Interviewer: The target is a YCII-related domain-containing protein from Solirubrobacterales, possibly just one domain of it.

Target sequence: MPSFLFSFRAPRDYAPTADTRADWNGFFQGLSPHLEDIGNPIFSRQSVGETGGATVLGGYTLINAGSLEEARELAAGCPLVTRGGGVEIGEITPLSEMPGATRAGSQTTTA

Starting minibinder, 76 residues: QTFFELIKNDPDLKALMKRFKRMYKQYEEAMKKAREKNGGDDDPEVAAEIAWAYMWMMAFFQQLVKRAKERLKKQQ

Modelled complex:
Amino acid sequence: MPSFLFSFRAPRDYAPTADTRADWNGFFQGLSPHLEDIGNPIFSRQSVGETGGATVLGGYTLINAGSLEEARELAAGCPLVTRGGGVEIGEITPLSEMPGATRAGSQTTTA
Amino acid sequence: QTFFELIKNDPDLKALMKRFKRMYKQYEEAMKKAREKNGGDDDPEVAAEIAWAYMWMMAFFQQLVKRAKERLKKQQ
Repeated sequence: MPSFLFSFRAPRDYAPTADTRADWNGFFQGLSPHLEDIGNPIFSRQSVGETGGATVLGGYTLINAGSLEEARELAAGCPLVTRGGGVEIGEITPLSEMPGATRAGSQTTTA
Repeated sequence: QTFFELIKNDPDLKALMKRFKRMYKQYEEAMKKAREKNGGDDDPEVAAEIAWAYMWMMAFFQQLVKRAKERLKKQQ
């Protein structure tokens, strides 16, 4: 099943309140059947090159979904979306599954 | 069988507990910074760190409890 990175982009001073914490709890509960790894928050950040903007890297989650569209639908419930932030979504392509990846064992045809 | 014994013997539950403990430490350090600065009044930057850490700490705990309950039901 395809894996997706949810990269949480938050305003620099984002502080969940009690009501927003309940929304986050609901968001993660909805993700629970899809969780590959609930991930981690990020507090210490640095940038090289053009990565800036109104938001900063706040954390990440790894999920499994059938498609990028399904992943997008799951991410739409993220509380950051209505609070000046959001979710940057990427489909993860493991090196062992890349087209043309070749090792002695990987020359065996899939059947 | 205790809740903690179940966690100790399951790699996924152990990982969630480790994340919870690490975030609890982050939360404690942020709370300590707030107390040292103004006797309990929070700097807005420190308040944001506290709130974010607490939210993730609760997220780790909620997933831990959910998965532990699922394991216990399967022992029936």

How does it sit?

Designer: All structures and binding outcomes here are predictions, with no experimental data behind them. The binder's third helix lays Trp52, Met55, Trp56 and Phe60 against a largely hydrophobic target surface that includes Trp24, Phe28, Ile38, Pro41 and Phe43. Its second helix adds Met23 alongside.

Interviewer: The residues I replace are the binder's, their contacts are the target's, and each mutant is built on the incumbent, the best design so far. Ala51 touches Ala15 and Pro16, Tyr54 touches Arg21, and Trp52 lies among Tyr14, Pro16, Trp24, Pro41 and Phe43, hydrogen-bonding to Gly58's backbone. Give me a call on Ala51Ile, Trp52Gln and Tyr54Glu: keep, cut, or indifferent?

Designer: Cut; predicted binding worsens greatly, and no reliable pose emerges. A polar side chain probably suits Trp52's hydrophobic pocket poorly, though the replacements can't be separated.

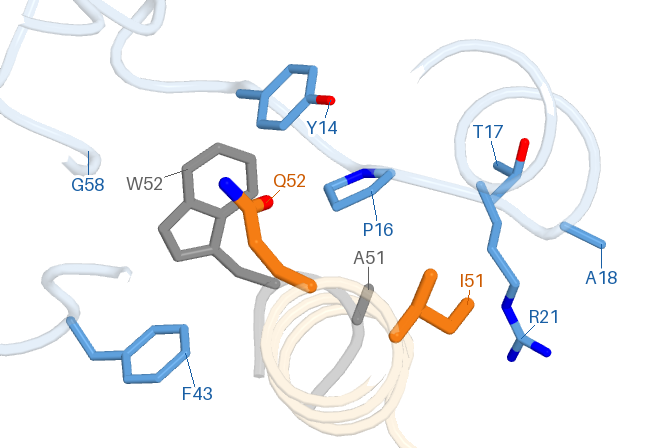
Trp52Gln and Ala51Ile near target Tyr14, Pro16 and Phe43, with old side chains gray, new ones orange and target residues blue. Throughout, dashed lines are the polar contacts of just the one model drawn; the text follows the consensus of the predictions, so the two can differ.

Interviewer: Trp56 contacts Phe8, Phe28 and Ile38 through Pro41, Phe60 contacts Ile38 and Pro41, and Gln62 grazes Asn25 and Gln29. Should Trp56Phe, Phe60Ile and Gln62Ala go into the affinity-maturation round?

Designer: No; they seem to undermine predicted binding. Phe56 gains Gly59 and Tyr60 but loses Phe28 and Ile38, Ile60 holds only Ile38, and Ala62 has no lasting contact. Shrinking all three may leave too little packing.

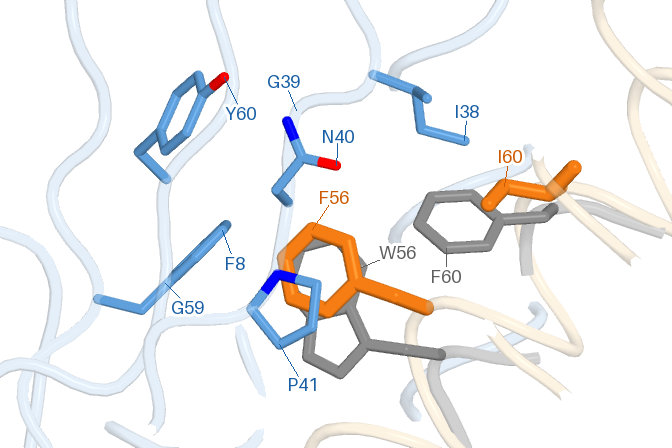
Trp56Phe and Phe60Ile near target Phe8, Ile38 and Pro41.

Interviewer: Glu49 rests against Phe43. What happens to binding with Glu49Arg?

Designer: It is predicted to deteriorate sharply. Arginine keeps Phe43 and hydrogen-bonds to its backbone, but brings positive charge near the target's Arg45, so repulsion is the likely cost.

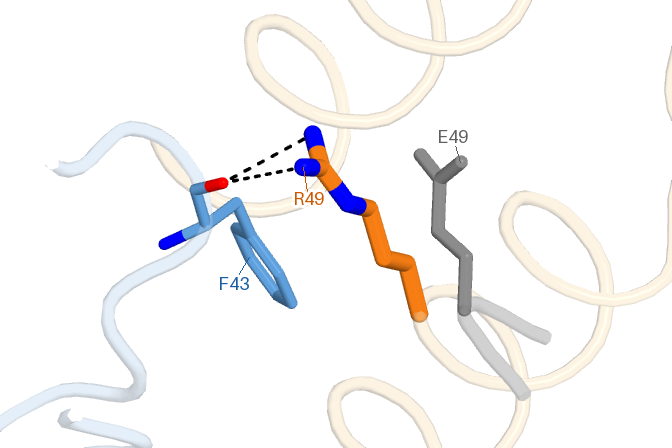
Glu49Arg beside target Phe43.

Interviewer: Gln26 touches Phe43, Trp52 fills its pocket, and Phe60 covers Ile38 and Pro41. Do Gln26Ile, Trp52Leu and Phe60Ile render the binder less effective?

Designer: Yes, less effective in the model. Ile26 keeps Phe43 and Ile60 keeps Ile38, while Leu52 reaches only Phe43. An underfilled pocket may contribute.

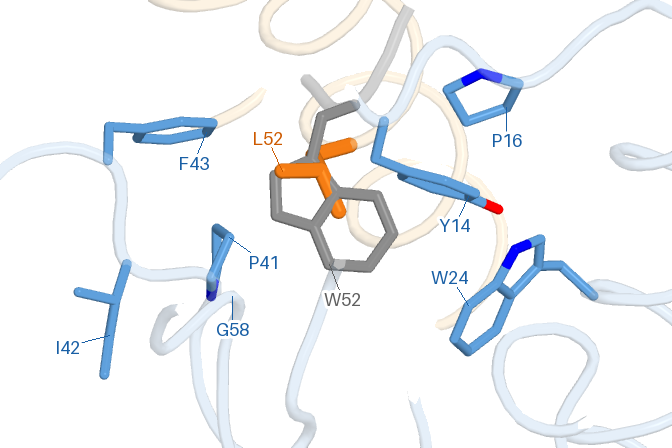
Trp52Leu near target Tyr14, Trp24 and Phe43.

Interviewer: Met23 lies across Pro41 and Phe43. Your call on Met23Gln?

Designer: Cut; predicted binding worsens greatly. Glutamine retains Pro41 but loses Phe43. Though similar in length, its polar amide probably makes a poor cover for these rings.

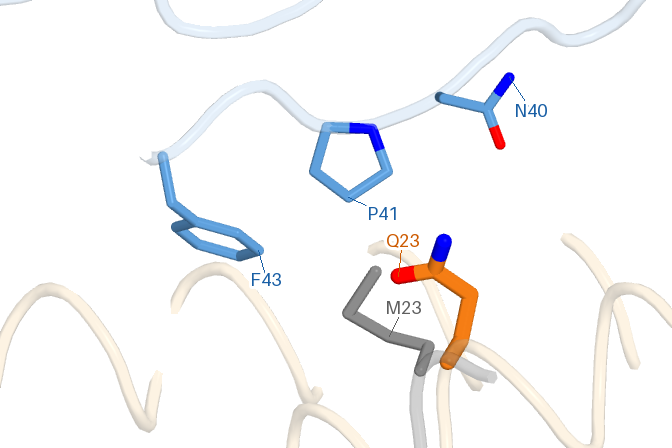
Met23Gln near target Pro41 and Phe43.

Interviewer: Tyr54 leans on Arg21, Gln63 hydrogen-bonds to Ser32 and touches Leu35 and Ile38, and Arg67 brushes Leu35. Should Tyr54Glu, Gln63Arg and Arg67Lys advance?

Designer: No; they seem to undermine predicted binding severely. Glu54 forms a salt bridge with Arg21, Arg63 loses Ile38, and Lys67 makes no regular contact. The charge pair may not repay the lost packing.

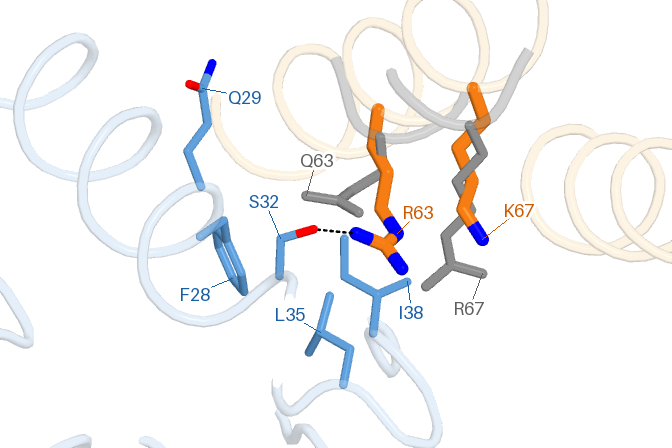
Gln63Arg and Arg67Lys near target Ser32, Leu35 and Ile38.

Interviewer: Arg19 forms a salt bridge with Asp37, and Trp52 and Phe60 sit as before. What happens with Arg19Tyr, Trp52Val and Phe60Ile?

Designer: Modelled binding deteriorates sharply, with no dependable pose. Valine is probably too small for the pocket, but the other replacements could share the blame.

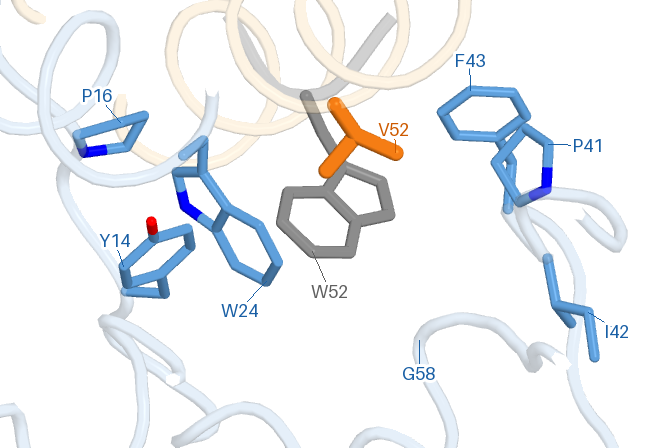
Trp52Val near target Tyr14, Trp24 and Phe43.

Interviewer: Met55 contacts Pro16, Arg21, Trp24 and Phe28. Does Met55Ala render the binder less effective?

Designer: No, it is predicted to be more effective, and becomes the incumbent. Alanine touches only Trp24, while the binder's Trp52 now reaches Ala10 and Leu80. Removing bulk may let the helix settle better.

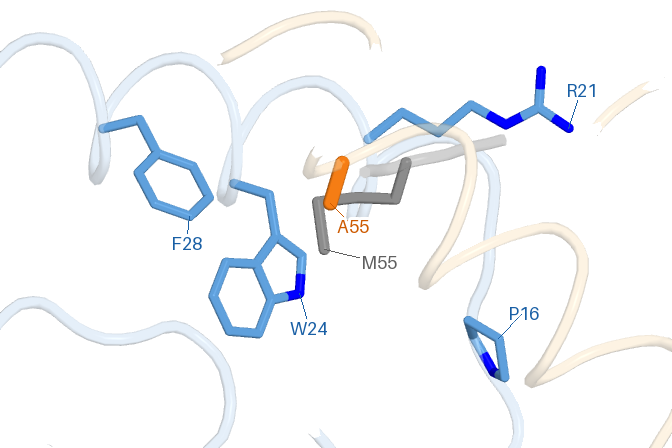
Met55Ala near target Pro16, Arg21, Trp24 and Phe28.

Interviewer: Tyr54 still rests on Arg21. Keep, cut, or indifferent on Tyr54Asp?

Designer: Cut; predicted binding worsens greatly, despite a salt bridge to Arg21. An exposed charge pair may be worth less than the ring's packing, and aspartate also favors helices poorly.

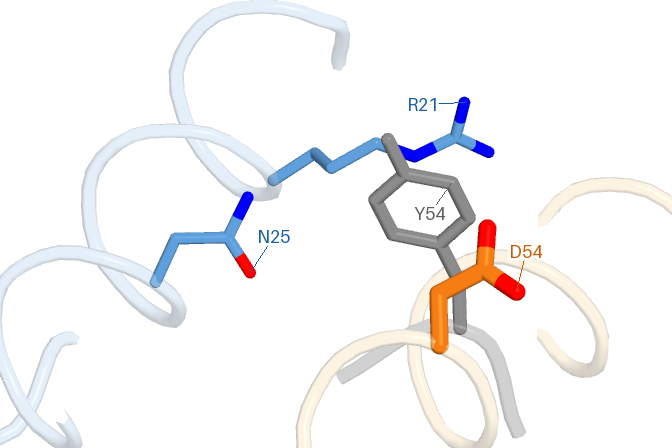
Tyr54Asp near target Arg21 and Asn25.

Interviewer: Gln1, in a loop, has no lasting target contact. Should Gln1Met go into affinity maturation?

Designer: Optional; predicted binding seems unaffected, so the incumbent stays. Methionine doesn't engage the target either, which probably explains it.

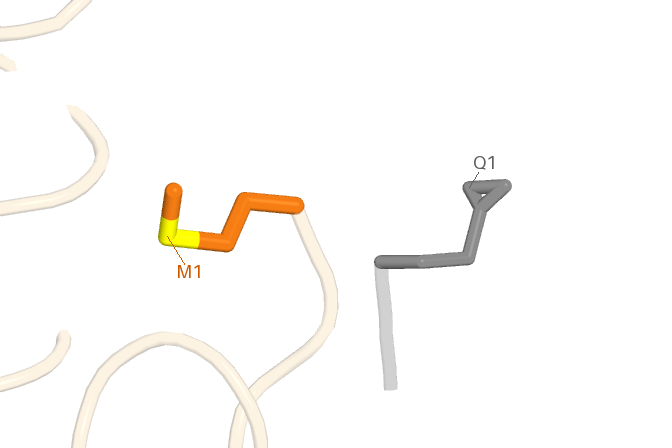
Gln1Met, with no target residue close enough to draw.

Interviewer: Ala48 grazes Tyr14 and Pro16, and Ala53 grazes Phe43. What happens with Ala48Ser and Ala53Gln?

Designer: Binding is expected to deteriorate sharply, and the pose becomes uncertain. Such light contacts don't explain it, though both replacements add polarity beside hydrophobic surface.

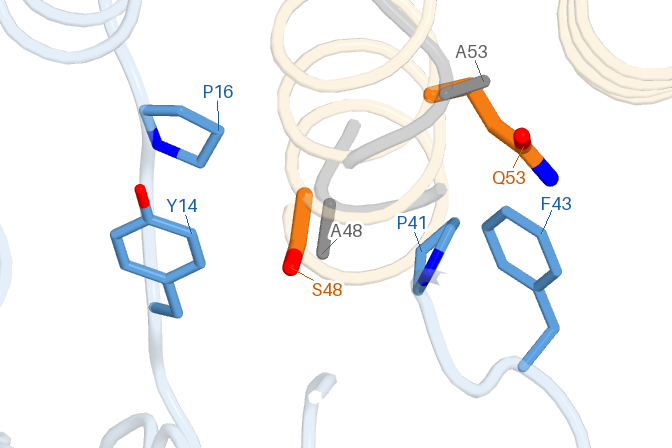
Ala48Ser and Ala53Gln, laid onto the earlier design's pose, near target Tyr14, Pro16 and Phe43.

Interviewer: Phe60 now contacts Ile38. Does Phe60Pro render the binder less effective?

Designer: Yes, much less effective in the prediction. Proline still touches Ile38, but it lacks the backbone hydrogen a helix needs and probably distorts this one.

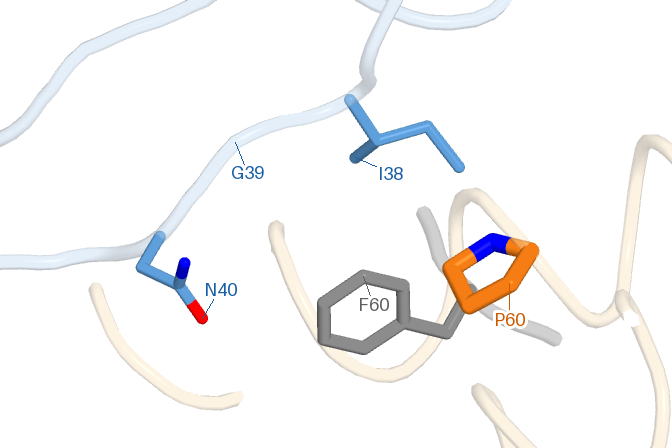
Phe60Pro near target Ile38, Gly39 and Asn40.

Interviewer: Ala48 lies just within reach of Tyr14 and Pro16, and Ile50 of Arg21. Your call on Ala48Tyr with Ile50Arg?

Designer: Cut; predicted binding worsens greatly. Tyr48 reaches Ala10, Tyr14 and Arg45, while Arg50 finds no stable partner. Tyrosine may crowd the pocket, or Arg50 may repel the target's Arg21.

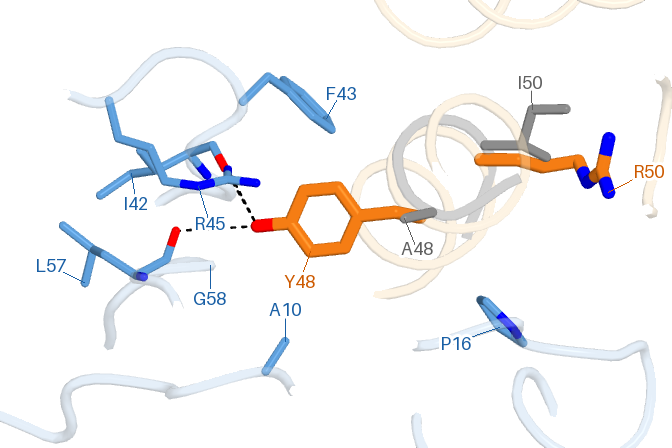
Ala48Tyr and Ile50Arg near target Ala10, Pro16 and Arg45.

Interviewer: Tyr27 brushes Arg21, and Lys66 brushes Ser32. Trp56 nestles among residues including Phe8, Trp24, Phe28 and Pro41, hydrogen-bonding to Ile38's backbone. Should Tyr27Trp, Trp56Asn and Lys66Tyr advance?

Designer: No; they seem to undermine predicted binding severely, leaving no credible pose. I suspect small, polar asparagine can't substitute for that central ring, but it isn't isolated here.

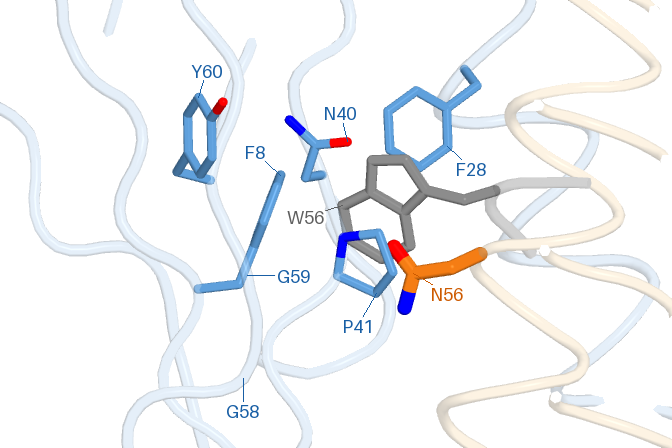
Trp56Asn near target Phe8, Phe28 and Pro41.

Interviewer: Ala51 touches Pro16, Lys66 skims Ser32, and Trp52 contacts Phe8, Ala10, Tyr14, Trp24, Phe43, Gly58 and Leu80. What happens with Ala51Gly, Trp52Phe and Lys66Tyr?

Designer: Predicted binding improves, making this the incumbent. Phe52 retains most of the pocket, Gly51 only grazes Pro16, and Tyr66 lies against Ser32 and Pro33. Keeping an aromatic core while adding packing at the edge may help, though credit stays with the set.

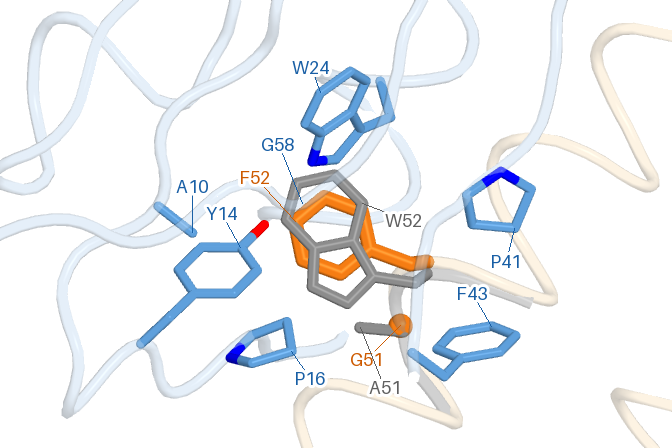
Trp52Phe and Ala51Gly near target Ala10, Pro16, Trp24 and Phe43.

Interviewer: Ala48 still grazes Tyr14 and Pro16. Gln62 now touches Gln29 and hydrogen-bonds to the backbones of Asn25 and Gln29. Do Ala48Leu and Gln62Leu render the binder less effective?

Designer: No, more effective in the model, so both enter the incumbent. Leu48 contacts Tyr14 and Val56, and Leu62 contacts Asn25, Phe28 and Gln29. The binder's Glu45 also pairs with the target's Arg45. Broader hydrophobic coverage plausibly outweighs the lost hydrogen bonds.

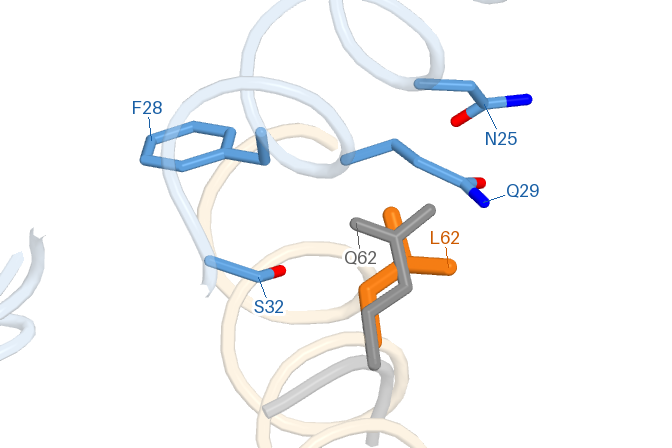
Gln62Leu near target Asn25, Phe28 and Gln29.

Interviewer: Tyr54 now lies against Arg21, Trp24 and Asn25, hydrogen-bonding to Asn25. Your call on Tyr54Asp in this setting?

Designer: Cut; predicted binding worsens. Aspartate again pairs with Arg21 but gives up Trp24 and Asn25, probably a poor trade.

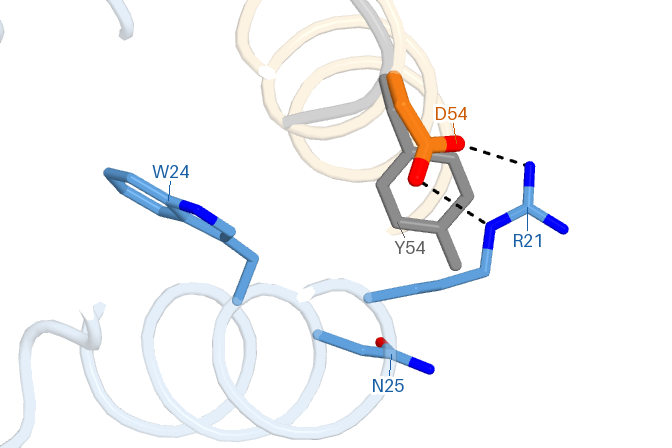
Tyr54Asp near target Arg21, Trp24 and Asn25.

Interviewer: Trp56 contacts Phe8, Phe28, Asn40, Pro41 and Gly59 through Thr61, and bonds to Ile38's backbone. Phe60 touches Ile38. Should Trp56Phe and Phe60Ile go into affinity maturation?

Designer: Optional; predicted binding seems unaffected, and the incumbent stays. Phe56 loses the hydrogen bond, Phe28 and Thr61 but packs against Ile38 and Gly39, while Ile60 keeps Ile38. The pair's earlier setback may reflect the accompanying Gln62Ala or the different background.

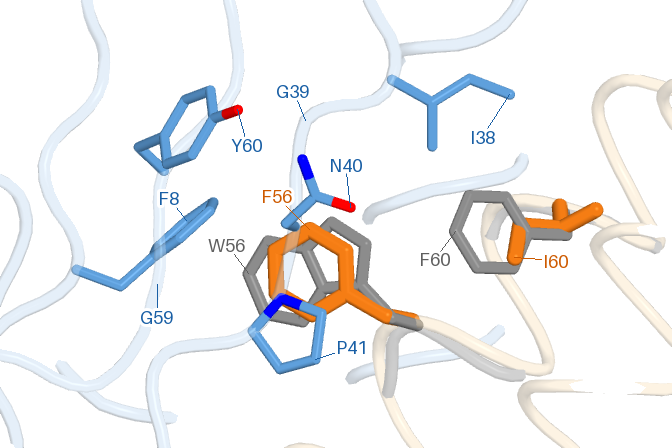
Trp56Phe and Phe60Ile near target Phe8, Ile38, Pro41 and Tyr60.

Interviewer: Which design is best overall?

Designer: The one carrying Ala48Leu, Ala51Gly, Trp52Phe, Met55Ala, Gln62Leu and Lys66Tyr. It is predicted to bind far better than the start, with a confidently modelled interface.

Final sequence: QTFFELIKNDPDLKALMKRFKRMYKQYEEAMKKAREKNGGDDDPEVALEIGFAYAWMMAFFLQLVYRAKERLKKQQ

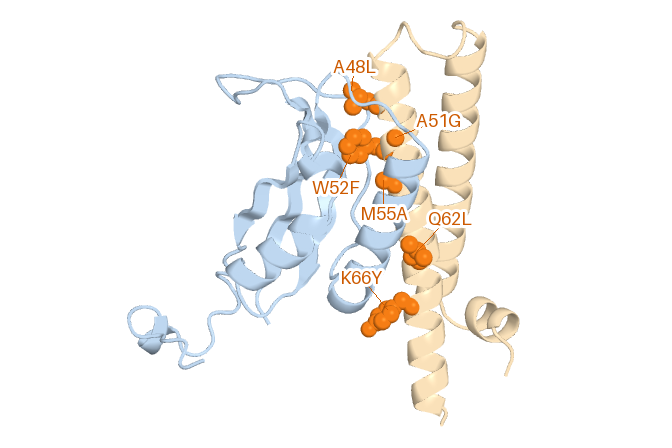
The whole final complex, target pale blue and binder pale orange, with side chains that differ from the start as orange spheres.

Interviewer: What does this target want from a binder?

Designer: The predictions favor a helix anchored by aromatics at binder positions 52 and 56, facing the target's Trp24 and Leu80, and Phe8 and Pro41, respectively. Tryptophan or phenylalanine can serve at either, depending on context. Between them, position 55 does better with small alanine.

Around that core, they favor binder Met23 over target Pro41 and Phe43, Tyr54 against Arg21, and phenylalanine or isoleucine at 60 against Ile38. Leucines at 48 and 62 and tyrosine at 66 extend the packing, though each helps as part of a set.

They disfavor glutamine at 23, arginine at 49 near the target's Arg45, an acid at 54 even when it forms a salt bridge, and proline at 60. Polar or smaller nonaromatic anchors also look risky, although that evidence comes only from combined replacements.